The target was a Rap1a immunity protein domain-containing protein from an unclassified Mesorhizobium.

Target sequence: MKYIIAVAVVLVSSQASKAAEGTQLLGACRELVGGLHSNNQTKDGINVPNTFTSGLCMGSMEMLQALSQLRFQGESRPALALCVPTEVRTTQYARIVVKYLDAHPEELHQDGSYLAYMALNSAFPCKEAQSAK

Starting antibody Fv, with VH and VL each numbered sequentially: VH: DVQLQESGPSLVKPSQTLSLTCSVTGDSVSSKIWSWIRKFPGNRLEYMGFVNKRGRAYYNPSLKSRISITRDTSKNQYYLDLNSVTTEDTATYYCANFYLSYWGQGTLVTVSA VL: DIVLTQSPATLSVTPGNSVSLSCRASQSIDENVHWYQQKSHESPRLLIKYAQFLESGIPSRFSGSGSGTDFTLSINSVETEDFGMYFCQQDYGLLDTFGGGTKLEIK

Structure prediction before any mutation:
């Protein structure tokens, strides 16, 4: 179990590590979220700015969303302890990441994928599923 | 589970410094971002600021010249200092986490001569 | 500054009926709105985060909707323990702001 989580985190980090230090990820995600209001015209959902850096942010958020769906066989608990609800849009992922990184400027030299994971895990902590009923 | 508890004086004279402590149990003060919020008479809530995981504070601009938020990791506490208070600073003061999902019980501070 | 305007200021309801509370933002804040309940002599309690996501432990009679500037908290079949103050809060920027509140009281 630990090795699956560690391997998945390492794979995500290595795919984005060169271009996605915390400062680079923050800049990319700020561009994405800042552009959403000027490009909000598509019938198929939210438009994203057509730039490489906005694409870097969107691709990183889509990877995290995909990883949040992983389950060990026979378990409902997320394998990577990432409990973001499936209805949360990847553009909202980006806003959550921007807010977190803005609050942690001293950490921006760390790996961007690690920081994005921490941001989402902090905004949506995993909790026991049966509190309401 | 995380619990937050405010402590400090309930009465402060005008022009003095209001000083409050938040004691954190069930988590480390250095592992999260922690906030101060106040509620004025009349039910208006004001976000005052936060201290991040490295001890750097960020303040509501309306308070920036008077406010200080600090922490002591060895005591697992963080603090609010508000300088040069007036009667308009009379409020119930809350500590909370960054996401405002855990709140202390609040402490009423009255500023009067 | 992002101003949140809540309406009505006071809402009187007979238990068993349903209500909707409004929060309007002075600019688009996407889905970055959260809803709180505060009863007398208690701390605020988070009900809904990011416009629509029910916090763990909150009864399913509470729901939230909206995006952009207009947000709604709905309570289906109000119960006697639901009376109190309700606040919206935004975290679109780094420093949060709150609405002025809606008091839900027995009719």
């Amino acid at each position: 179990m630990k090795y699956i989580i560690a391997v998945a985190v390492v794979l995500v980090s290595s795919q984005a590590s060169k271009a996605a230090e915390g400062t680079q990820l923050l800049g990319a995600c700020r561009e994405l979220v800042g552009g959403l209001h000027s490009n909000n015209q598509t019938k198929d959902g939210i438009n994203v700015p057509n730039t490489f850096t906005s694409g870097l942010c969107m691709g990183s958020m889509e990877m995290l969303q995909a990883l949040s769906q992983l389950r060990f066989q026979g378990e409902s608990r997320p394998a990577l302890a990432l409990c973001v609800p499936t209805e949360v849009r990847t553009t909202q992922y980006a806003r959550i990441v921007v807010k977190y990184l803005d609050a942690h400027p001293e950490e921006l030299h760390q790996d961007g994928s690690y920081l994005a994971y921490m941001a989402l895990n902090s905004a949506f902590p995993c909790k026991e599923a049966q509190s309401a009923k | 589970d995380v619990q937050l508890q405010e402590s400090g004086p309930s009465l402060v004279k005008p022009s003095q410094t209001l000083s409050l402590t938040c004691s954190v149990t069930g988590d480390s003060v250095s592992s999260k971002i922690w906030s101060w919020i106040r509620k004025f008479p009349g039910n208006r809530l004001e976000y005052m600021g936060f201290v991040n995981k490295r001890g750097r504070a960020y303040y509501n601009p309306s308070l920036k010249s008077r406010i200080s938020i600090t922490r002591d990791t060895s005591k697992n506490q963080y603090y609010l200092d508000l300088n040069s208070v007036t009667t308009e600073d009379t409020a119930t003061y809350y500590c909370a986490n960054f996401y405002l999902s855990y709140w202390g019980q609040g402490t009423l501070v009255t500023v009067s001569a | 500054d992002i101003v949140l305007t809540q309406s009505p200021a006071t809402l009187s309801v007979t238990p068993g009926n349903s209500v909707s509370l409004s929060c309007r933002a002075s600019q688009s804040i996407d889905e970055n709105v959260h809803w709180y309940q505060q009863k007398s002599h208690e701390s605020p309690r988070l009900l809904i985060k990011y416009a629509q996501f029910l916090e763990s432990g909150i009864p399913s009679r509470f729901s939230g909707s909206g995006s952009g500037t207009d947000f709604t908290l709905s309570i289906n079949s109000v119960e006697t323990e639901d009376f109190g103050m309700y606040f919206c809060q935004q975290d679109y920027g780094l420093l949060d702001t709150f609405g002025g509140g809606t008091k839900l009281e027995i009719k």

All structures and binding effects described here are computational estimates that experiments would have to confirm.

The first mutant combined VH p.Tyr99His with VL p.Asp91Asn. VH Tyr99, in CDR-H3, had rested against target Ser122 and Ala123, and VL Asp91, in CDR-L3, against target Lys99. Computed binding went down sharply, and the starting Fv remained the working design. The mutant could not be placed reliably on the target. A smaller, more polar ring and the loss of a negative charge near a lysine were both plausible causes.

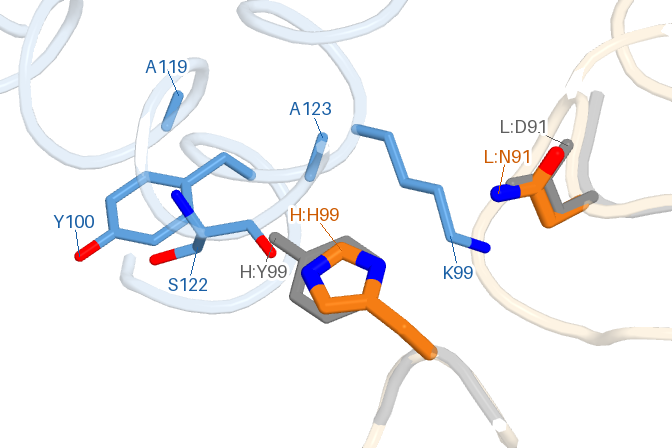
VH p.Tyr99His and VL p.Asp91Asn are overlaid on the earlier pose near target Lys99, Ser122 and Ala123, with old side chains gray, new ones orange and target residues blue. Each close-up shows one of several predicted models, with close polar atoms joined by dashes; the text follows the consensus of the predictions, so the two can differ.

VH p.Phe50Trp/p.Asn52Phe altered CDR-H2, where Phe50 had touched target Ala103, and Asn52 had hydrogen-bonded to the Ala103 backbone and to target Glu106. The result was a large drop in computed binding. No dependable binding geometry emerged. Phenylalanine cannot make the side-chain hydrogen bonds of asparagine, and the two enlarged residues may also have crowded the site.

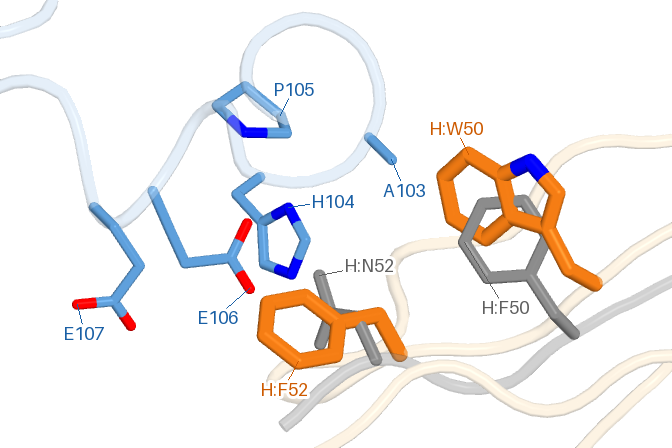
VH p.Phe50Trp/p.Asn52Phe is shown with target Ala103, His104 and Glu106.

VL p.Tyr92Asn removed a CDR-L3 ring that had lain against target His37 and Arg95. Computed binding went up, and this mutant became the working design. Asn92 hydrogen-bonded to Arg95, while VH Arg56 lost its packing against target Glu106. A compact amide able to accept a hydrogen bond apparently suited the arginine better than the ring had.

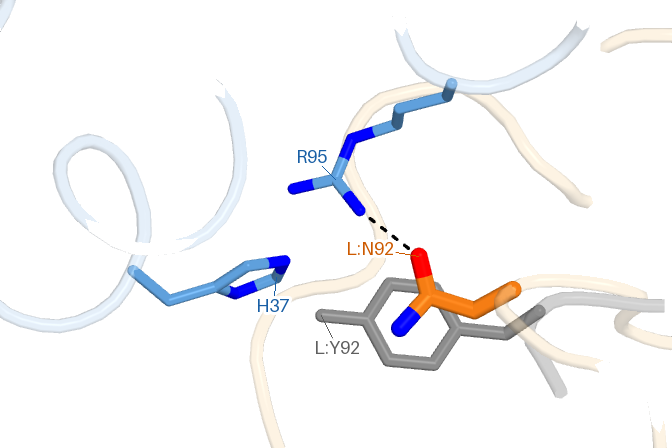
VL p.Tyr92Asn is shown with target His37 and Arg95.

VH p.Tyr99Asn replaced only the tyrosine that covered target Ser122 and Ala123. With this single mutation, computed binding went down steeply. The mutant's position on the target was uncertain. Together with the histidine mutant, this suggested that these small helical residues needed a broad aromatic partner.

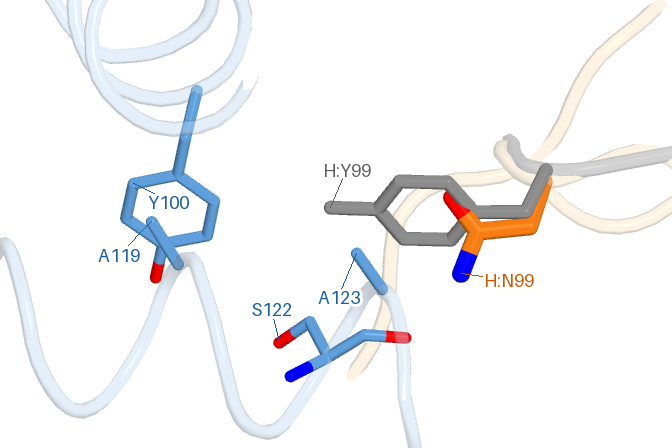
VH p.Tyr99Asn is overlaid on the earlier pose near target Tyr100, Ala119, Ser122 and Ala123.

In VH p.Phe98Trp/p.Tyr99Asn, the same mutation was paired with a larger ring at the neighboring position, where Phe98 had contacted target Lys99 and Ala103. Computed binding again fell far below that of the working design. No credible complex was obtained. Tryptophan did not compensate for the missing tyrosine, but its own effect could not be judged, because p.Tyr99Asn was so damaging alone.

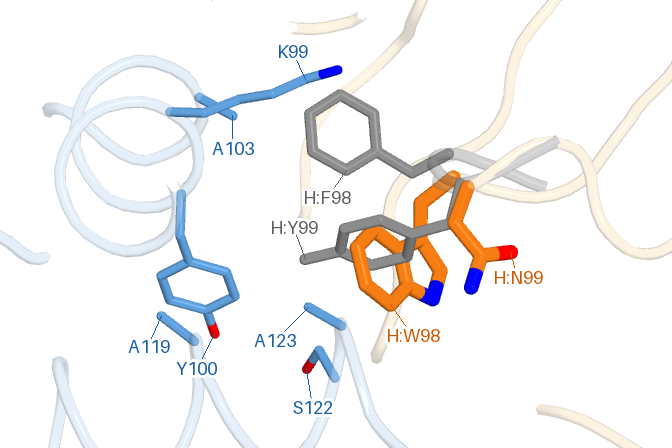
VH p.Phe98Trp/p.Tyr99Asn is overlaid on the earlier pose near target Lys99, Ala103, Ser122 and Ala123.

The next mutant carried VH p.Asn52Ser/p.Tyr102Gln and VL p.Lys49Arg. VH Asn52 had touched target His104 as well as bonding to the Ala103 backbone and Glu106. VH Tyr102 had no consistent target contact, and the framework residue VL Lys49 lay against target Phe124. Together these mutations sent computed binding down by a wide margin. Ser52 retained only the bond to Glu106, Gln102 stayed clear of the target, and Arg49 kept Phe124 while bonding to the target Ala123 backbone. Serine may have been too short to bridge its partners, although the other mutations could have contributed.

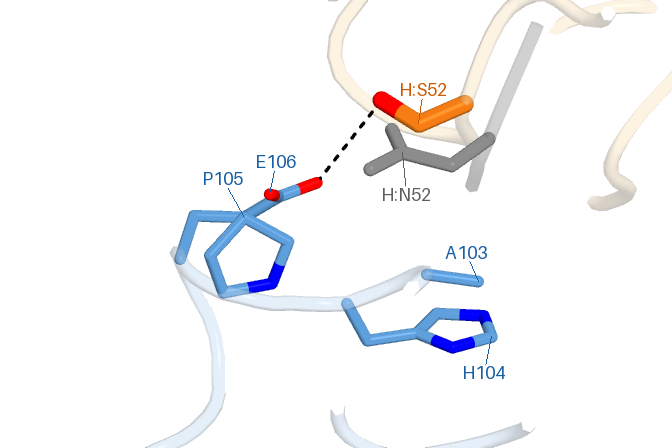
VH p.Asn52Ser is shown with target Ala103, His104 and Glu106.

VL p.Ser56Leu changed a CDR-L2 residue that had only grazed target Lys127. Computed binding went down heavily. The model gave no trustworthy placement, and so faint an original contact did not explain the size of the loss.

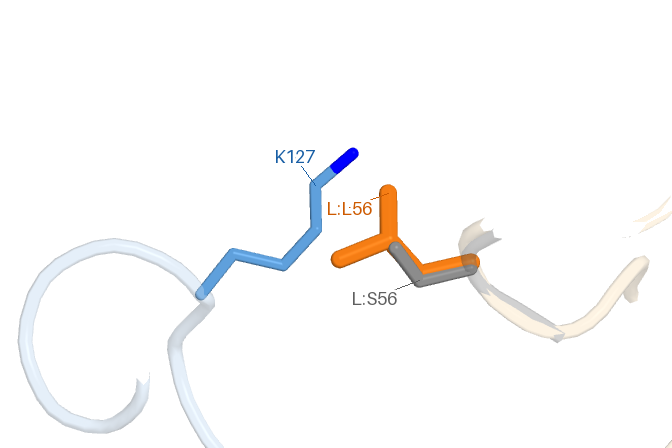
VL p.Ser56Leu is overlaid on the earlier pose near target Lys127.

VH p.Ile33Leu and VL p.Ser28Leu changed the first CDR of each chain. VH Ile33 had packed against target His104, and the backbone of VL Ser28 had hydrogen-bonded to target His37. The pair raised computed binding and was carried into the working design. Leu33 preserved the His104 contact, Leu28 lay against His37, and VH Arg56 gained a salt bridge to target Glu106. Added nonpolar contact on the His37 loop was a likely benefit, but neither mutation was tested alone.

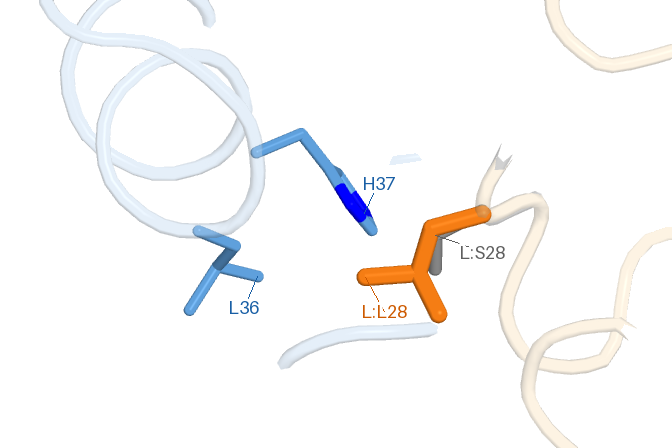
VL p.Ser28Leu is shown with target Leu36 and His37.

VL p.Tyr50Phe removed the hydroxyl from a CDR-L2 ring seated against target Ile96, Ala123 and Phe124. Computed binding went down. Phe50 kept these neighbors, while VL Asp91 gained a salt bridge to target Lys99 and the VL Gly93 backbone lost its hydrogen bond to that lysine. The hydroxyl may have helped position the light chain, though the ring's own contacts offered no explanation.

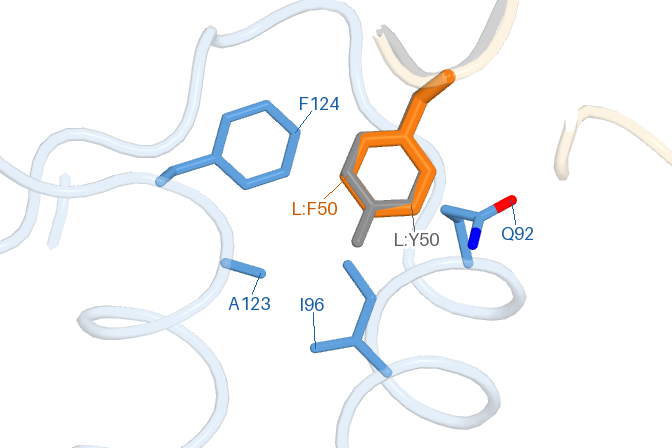
VL p.Tyr50Phe is shown with target Gln92, Ile96, Ala123 and Phe124.

VL p.Gly93Arg placed a long, positive side chain at the CDR-L3 position whose backbone bonded to target Lys99. For this mutant, computed binding was lower than for the working design. Arg93 made no lasting target contact, and the backbone bond disappeared. Its bulk or its charge near the lysine may have disturbed the loop.

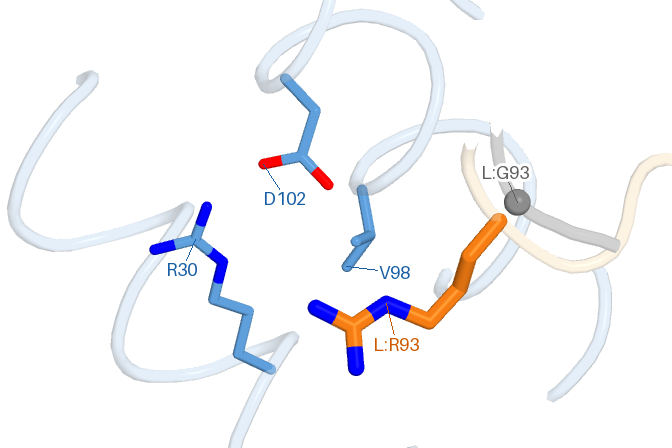
VL p.Gly93Arg is shown with target Arg30, Val98 and Asp102.

VH p.Phe50Leu was then combined with VL p.Asn32Gln/p.Gly93Lys. The original residues had, respectively, packed against target Ala103, hydrogen-bonded to target Gln92 and made the backbone bond to target Lys99. Here computed binding declined. Leu50 no longer reached the target, and Lys93 only brushed Lys99. Gln32 kept its bond and added contact with target Arg95, and VL Asp91 formed a salt bridge to Lys99. The lost ring and another positive residue at VL position 93 were both possible causes.

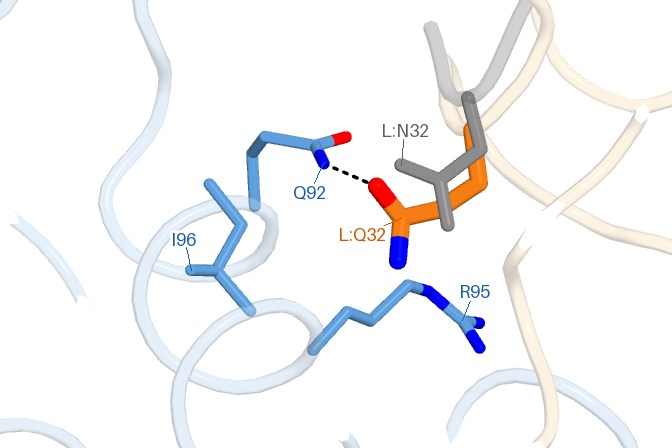
VL p.Asn32Gln is shown with target Gln92, Arg95 and Ile96.

Another mutant joined VH p.Tyr58Met to VL p.Lys49Ile/p.Tyr50Phe. VH Tyr58 had skimmed target Asp102, Ala103 and Pro105. VL Lys49 had contacted target Phe124, and VL Tyr50 target Ile96, Ala123 and Phe124. Computed binding went down markedly. Met58 settled against Ala103 and Pro105, and Ile49 kept Phe124, but Phe50 exchanged Ala123 for target Gln92. VL Phe53 lost contact with Phe124, and target Lys99 again traded the VL Gly93 backbone bond for a salt bridge with VL Asp91. Since p.Tyr50Phe was unfavorable alone, it probably explained part of the loss.

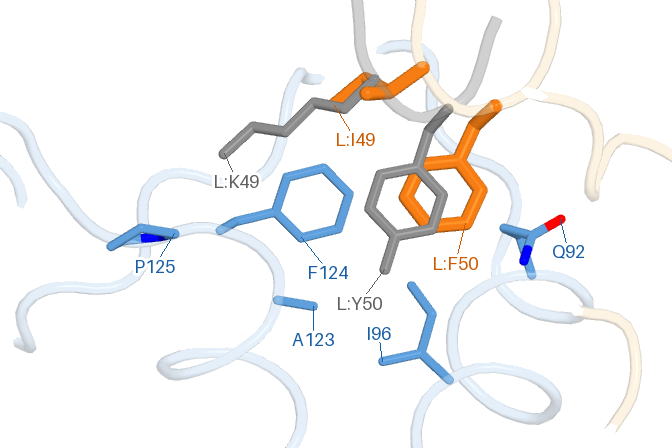
VL p.Lys49Ile/p.Tyr50Phe is shown with target Gln92, Ile96, Ala123 and Phe124.

VH p.Arg54Tyr replaced a CDR-H2 arginine that had touched target Glu106 and formed a salt bridge with target Glu107. Computed binding was essentially unchanged, and the working design stayed as it was. Tyr54 spread across target His104, Glu106 and Glu107 and hydrogen-bonded to Glu107, while VH Lys53 took over the salt bridge. The new contacts apparently balanced the lost charge.

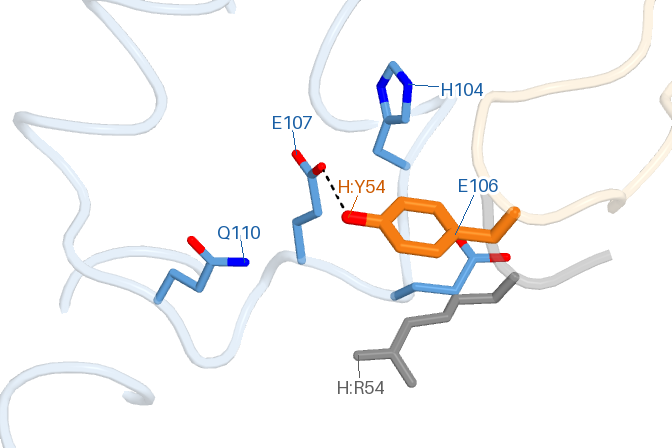
VH p.Arg54Tyr is shown with target His104, Glu106 and Glu107.

VH p.Arg54Tyr, at the same site beside target Glu106 and Glu107, was next paired with VL p.Asn32Ser/p.Gly93Asn. VL Asn32 had bonded to target Gln92, and the VL Gly93 backbone to target Lys99. Computed binding went up, and all three mutations entered the working design. Tyr54 and VH Lys53 behaved as in the previous mutant, and Ser32 and Asn93 preserved their predecessors' bonds. VL Leu28 gained contact with target Leu36, and VL Leu94 with Lys99. Packing was lost between VH Phe98 and target Ala103, VL Phe53 and target Phe124, and VL Asp91 and Lys99. Because p.Arg54Tyr was neutral alone, the gain probably depended on one or both VL mutations, perhaps through a small shift in fit.

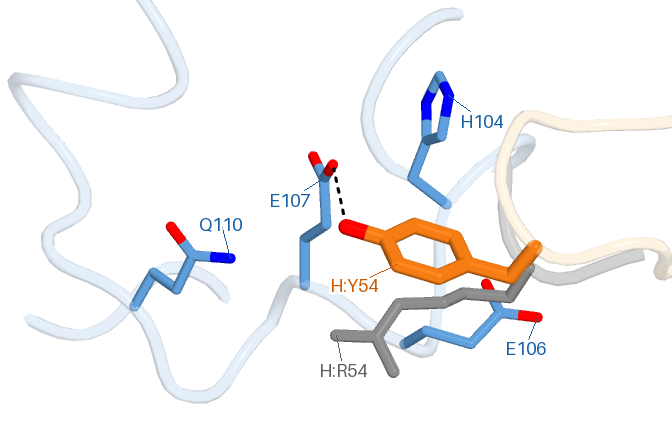
VH p.Arg54Tyr, as modelled in the triple mutant, is shown with target His104, Glu106 and Glu107.

VL p.Glu55Trp replaced an acidic CDR-L2 residue that lightly touched target Lys127 and had formed a salt bridge with it in the starting Fv. A steep fall in computed binding followed. The complex could not be modelled with confidence. A bulky, uncharged ring may have fitted poorly beside the lysine.

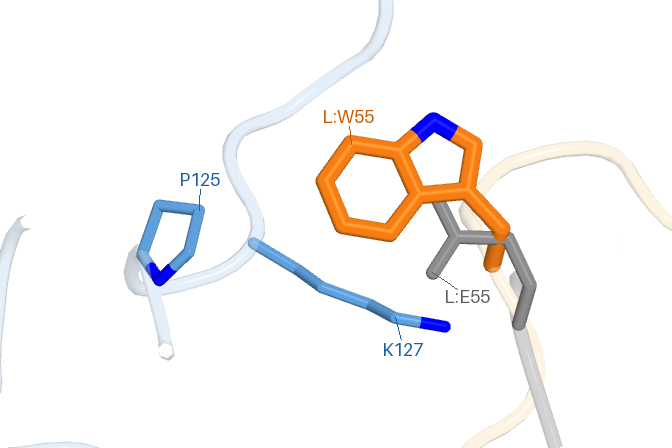
VL p.Glu55Trp is overlaid on the earlier pose near target Pro125 and Lys127.

VH p.Tyr54Glu/p.Tyr58Gly was tested with VL p.Phe53Tyr. VH Tyr54 had covered target His104, Glu106 and Glu107, VH Tyr58 had bonded to the target Asp102 backbone, and VL Phe53 had packed against target Pro85, Glu87 and Val88. This combination brought computed binding down. Glu54 touched Glu106 and placed a negative charge near Glu107, which lost its salt bridge to VH Lys53. Gly58 made no sustained contact, and Tyr53 lost Glu87, although VL Asp91 regained target Lys99. Charge repulsion and reduced packing were likely contributors.

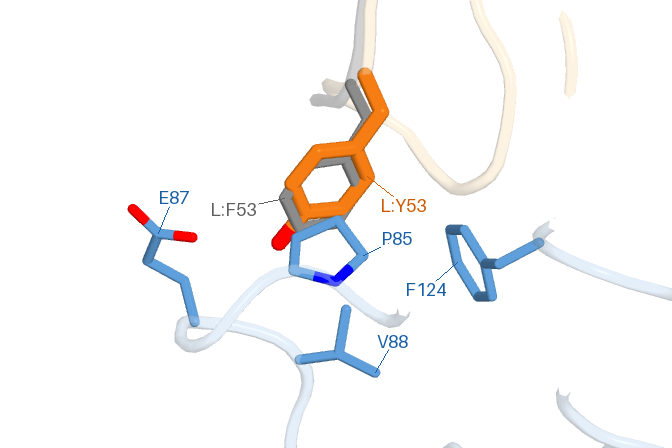
VL p.Phe53Tyr is shown with target Pro85, Glu87, Val88 and Phe124.

VH p.Lys53Tyr/p.Tyr54Arg with VL p.Ser32Asn introduced a tyrosine and restored two starting residues. VH Lys53 had hydrogen-bonded to target Tyr100, touched target His104 and paired with target Glu107. VH Tyr54 had covered His104, Glu106 and Glu107, and VL Ser32 had bonded to target Gln92. Computed binding went down greatly. Tyr53 contacted His104 and bonded to Glu107 but lost Tyr100, Arg54 recovered its salt bridge, and Asn32 still bonded to Gln92. Several contacts elsewhere returned, but VL Glu31 and Tyr50 lost Gln92, and VL Leu28 lost target Leu36. Both restored residues had been tolerated earlier, which pointed to the loss of Lys53 without isolating it.

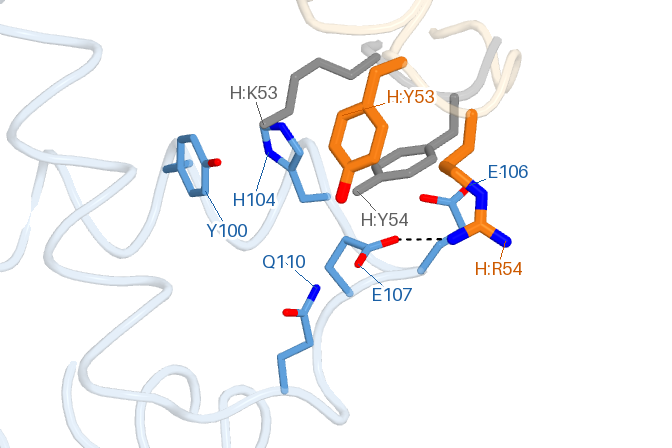
VH p.Lys53Tyr/p.Tyr54Arg is shown with target Tyr100, His104, Glu106 and Glu107.

The best design overall carried VH p.Ile33Leu/p.Arg54Tyr and VL p.Ser28Leu/p.Asn32Ser/p.Tyr92Asn/p.Gly93Asn. Its computed binding was far above that of the starting Fv, and its interface was predicted with confidence.

Final sequence: VH: DVQLQESGPSLVKPSQTLSLTCSVTGDSVSSKLWSWIRKFPGNRLEYMGFVNKYGRAYYNPSLKSRISITRDTSKNQYYLDLNSVTTEDTATYYCANFYLSYWGQGTLVTVSA VL: DIVLTQSPATLSVTPGNSVSLSCRASQLIDESVHWYQQKSHESPRLLIKYAQFLESGIPSRFSGSGSGTDFTLSINSVETEDFGMYFCQQDNNLLDTFGGGTKLEIK

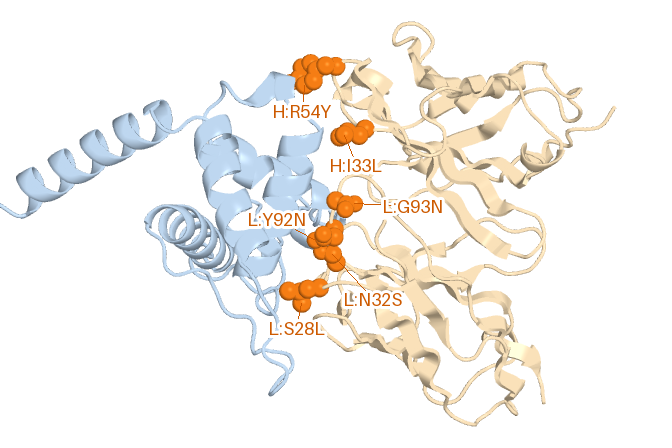
The final complex is shown with the target pale blue, the binder pale orange and the side chains that differ from the start as orange spheres.

Overall, the predictions favored aromatic cover for the target's Ile96 and Ser122 to Phe124 surface, supplied by tyrosines at VH 99 and VL 50. Along target Tyr100 to Glu107, they favored hydrogen-bond donors and positive charge from VH Asn52, Lys53 and Arg56, flanked by the rings of VH Phe50 and Tyr58, with either tyrosine or arginine at VH 54. Target Gln92, Arg95 and Lys99 were best matched by compact polar or acidic residues, namely VL Asp30, Ser32, Asn92, Asn93 and Asp96. Nonpolar contact came from VL Leu28 at target Leu36 and His37, and from VH Leu33 at target His104, though several of these preferences rested on combined mutations. The predictions argued against smaller polar residues at VH 99, removal of the VL Tyr50 hydroxyl, long positive side chains at VL 93 and bulky nonpolar ones at VL 55 or 56. Less directly, they also disfavored replacing VH Asn52 or Lys53, or placing an acid beside target Glu107.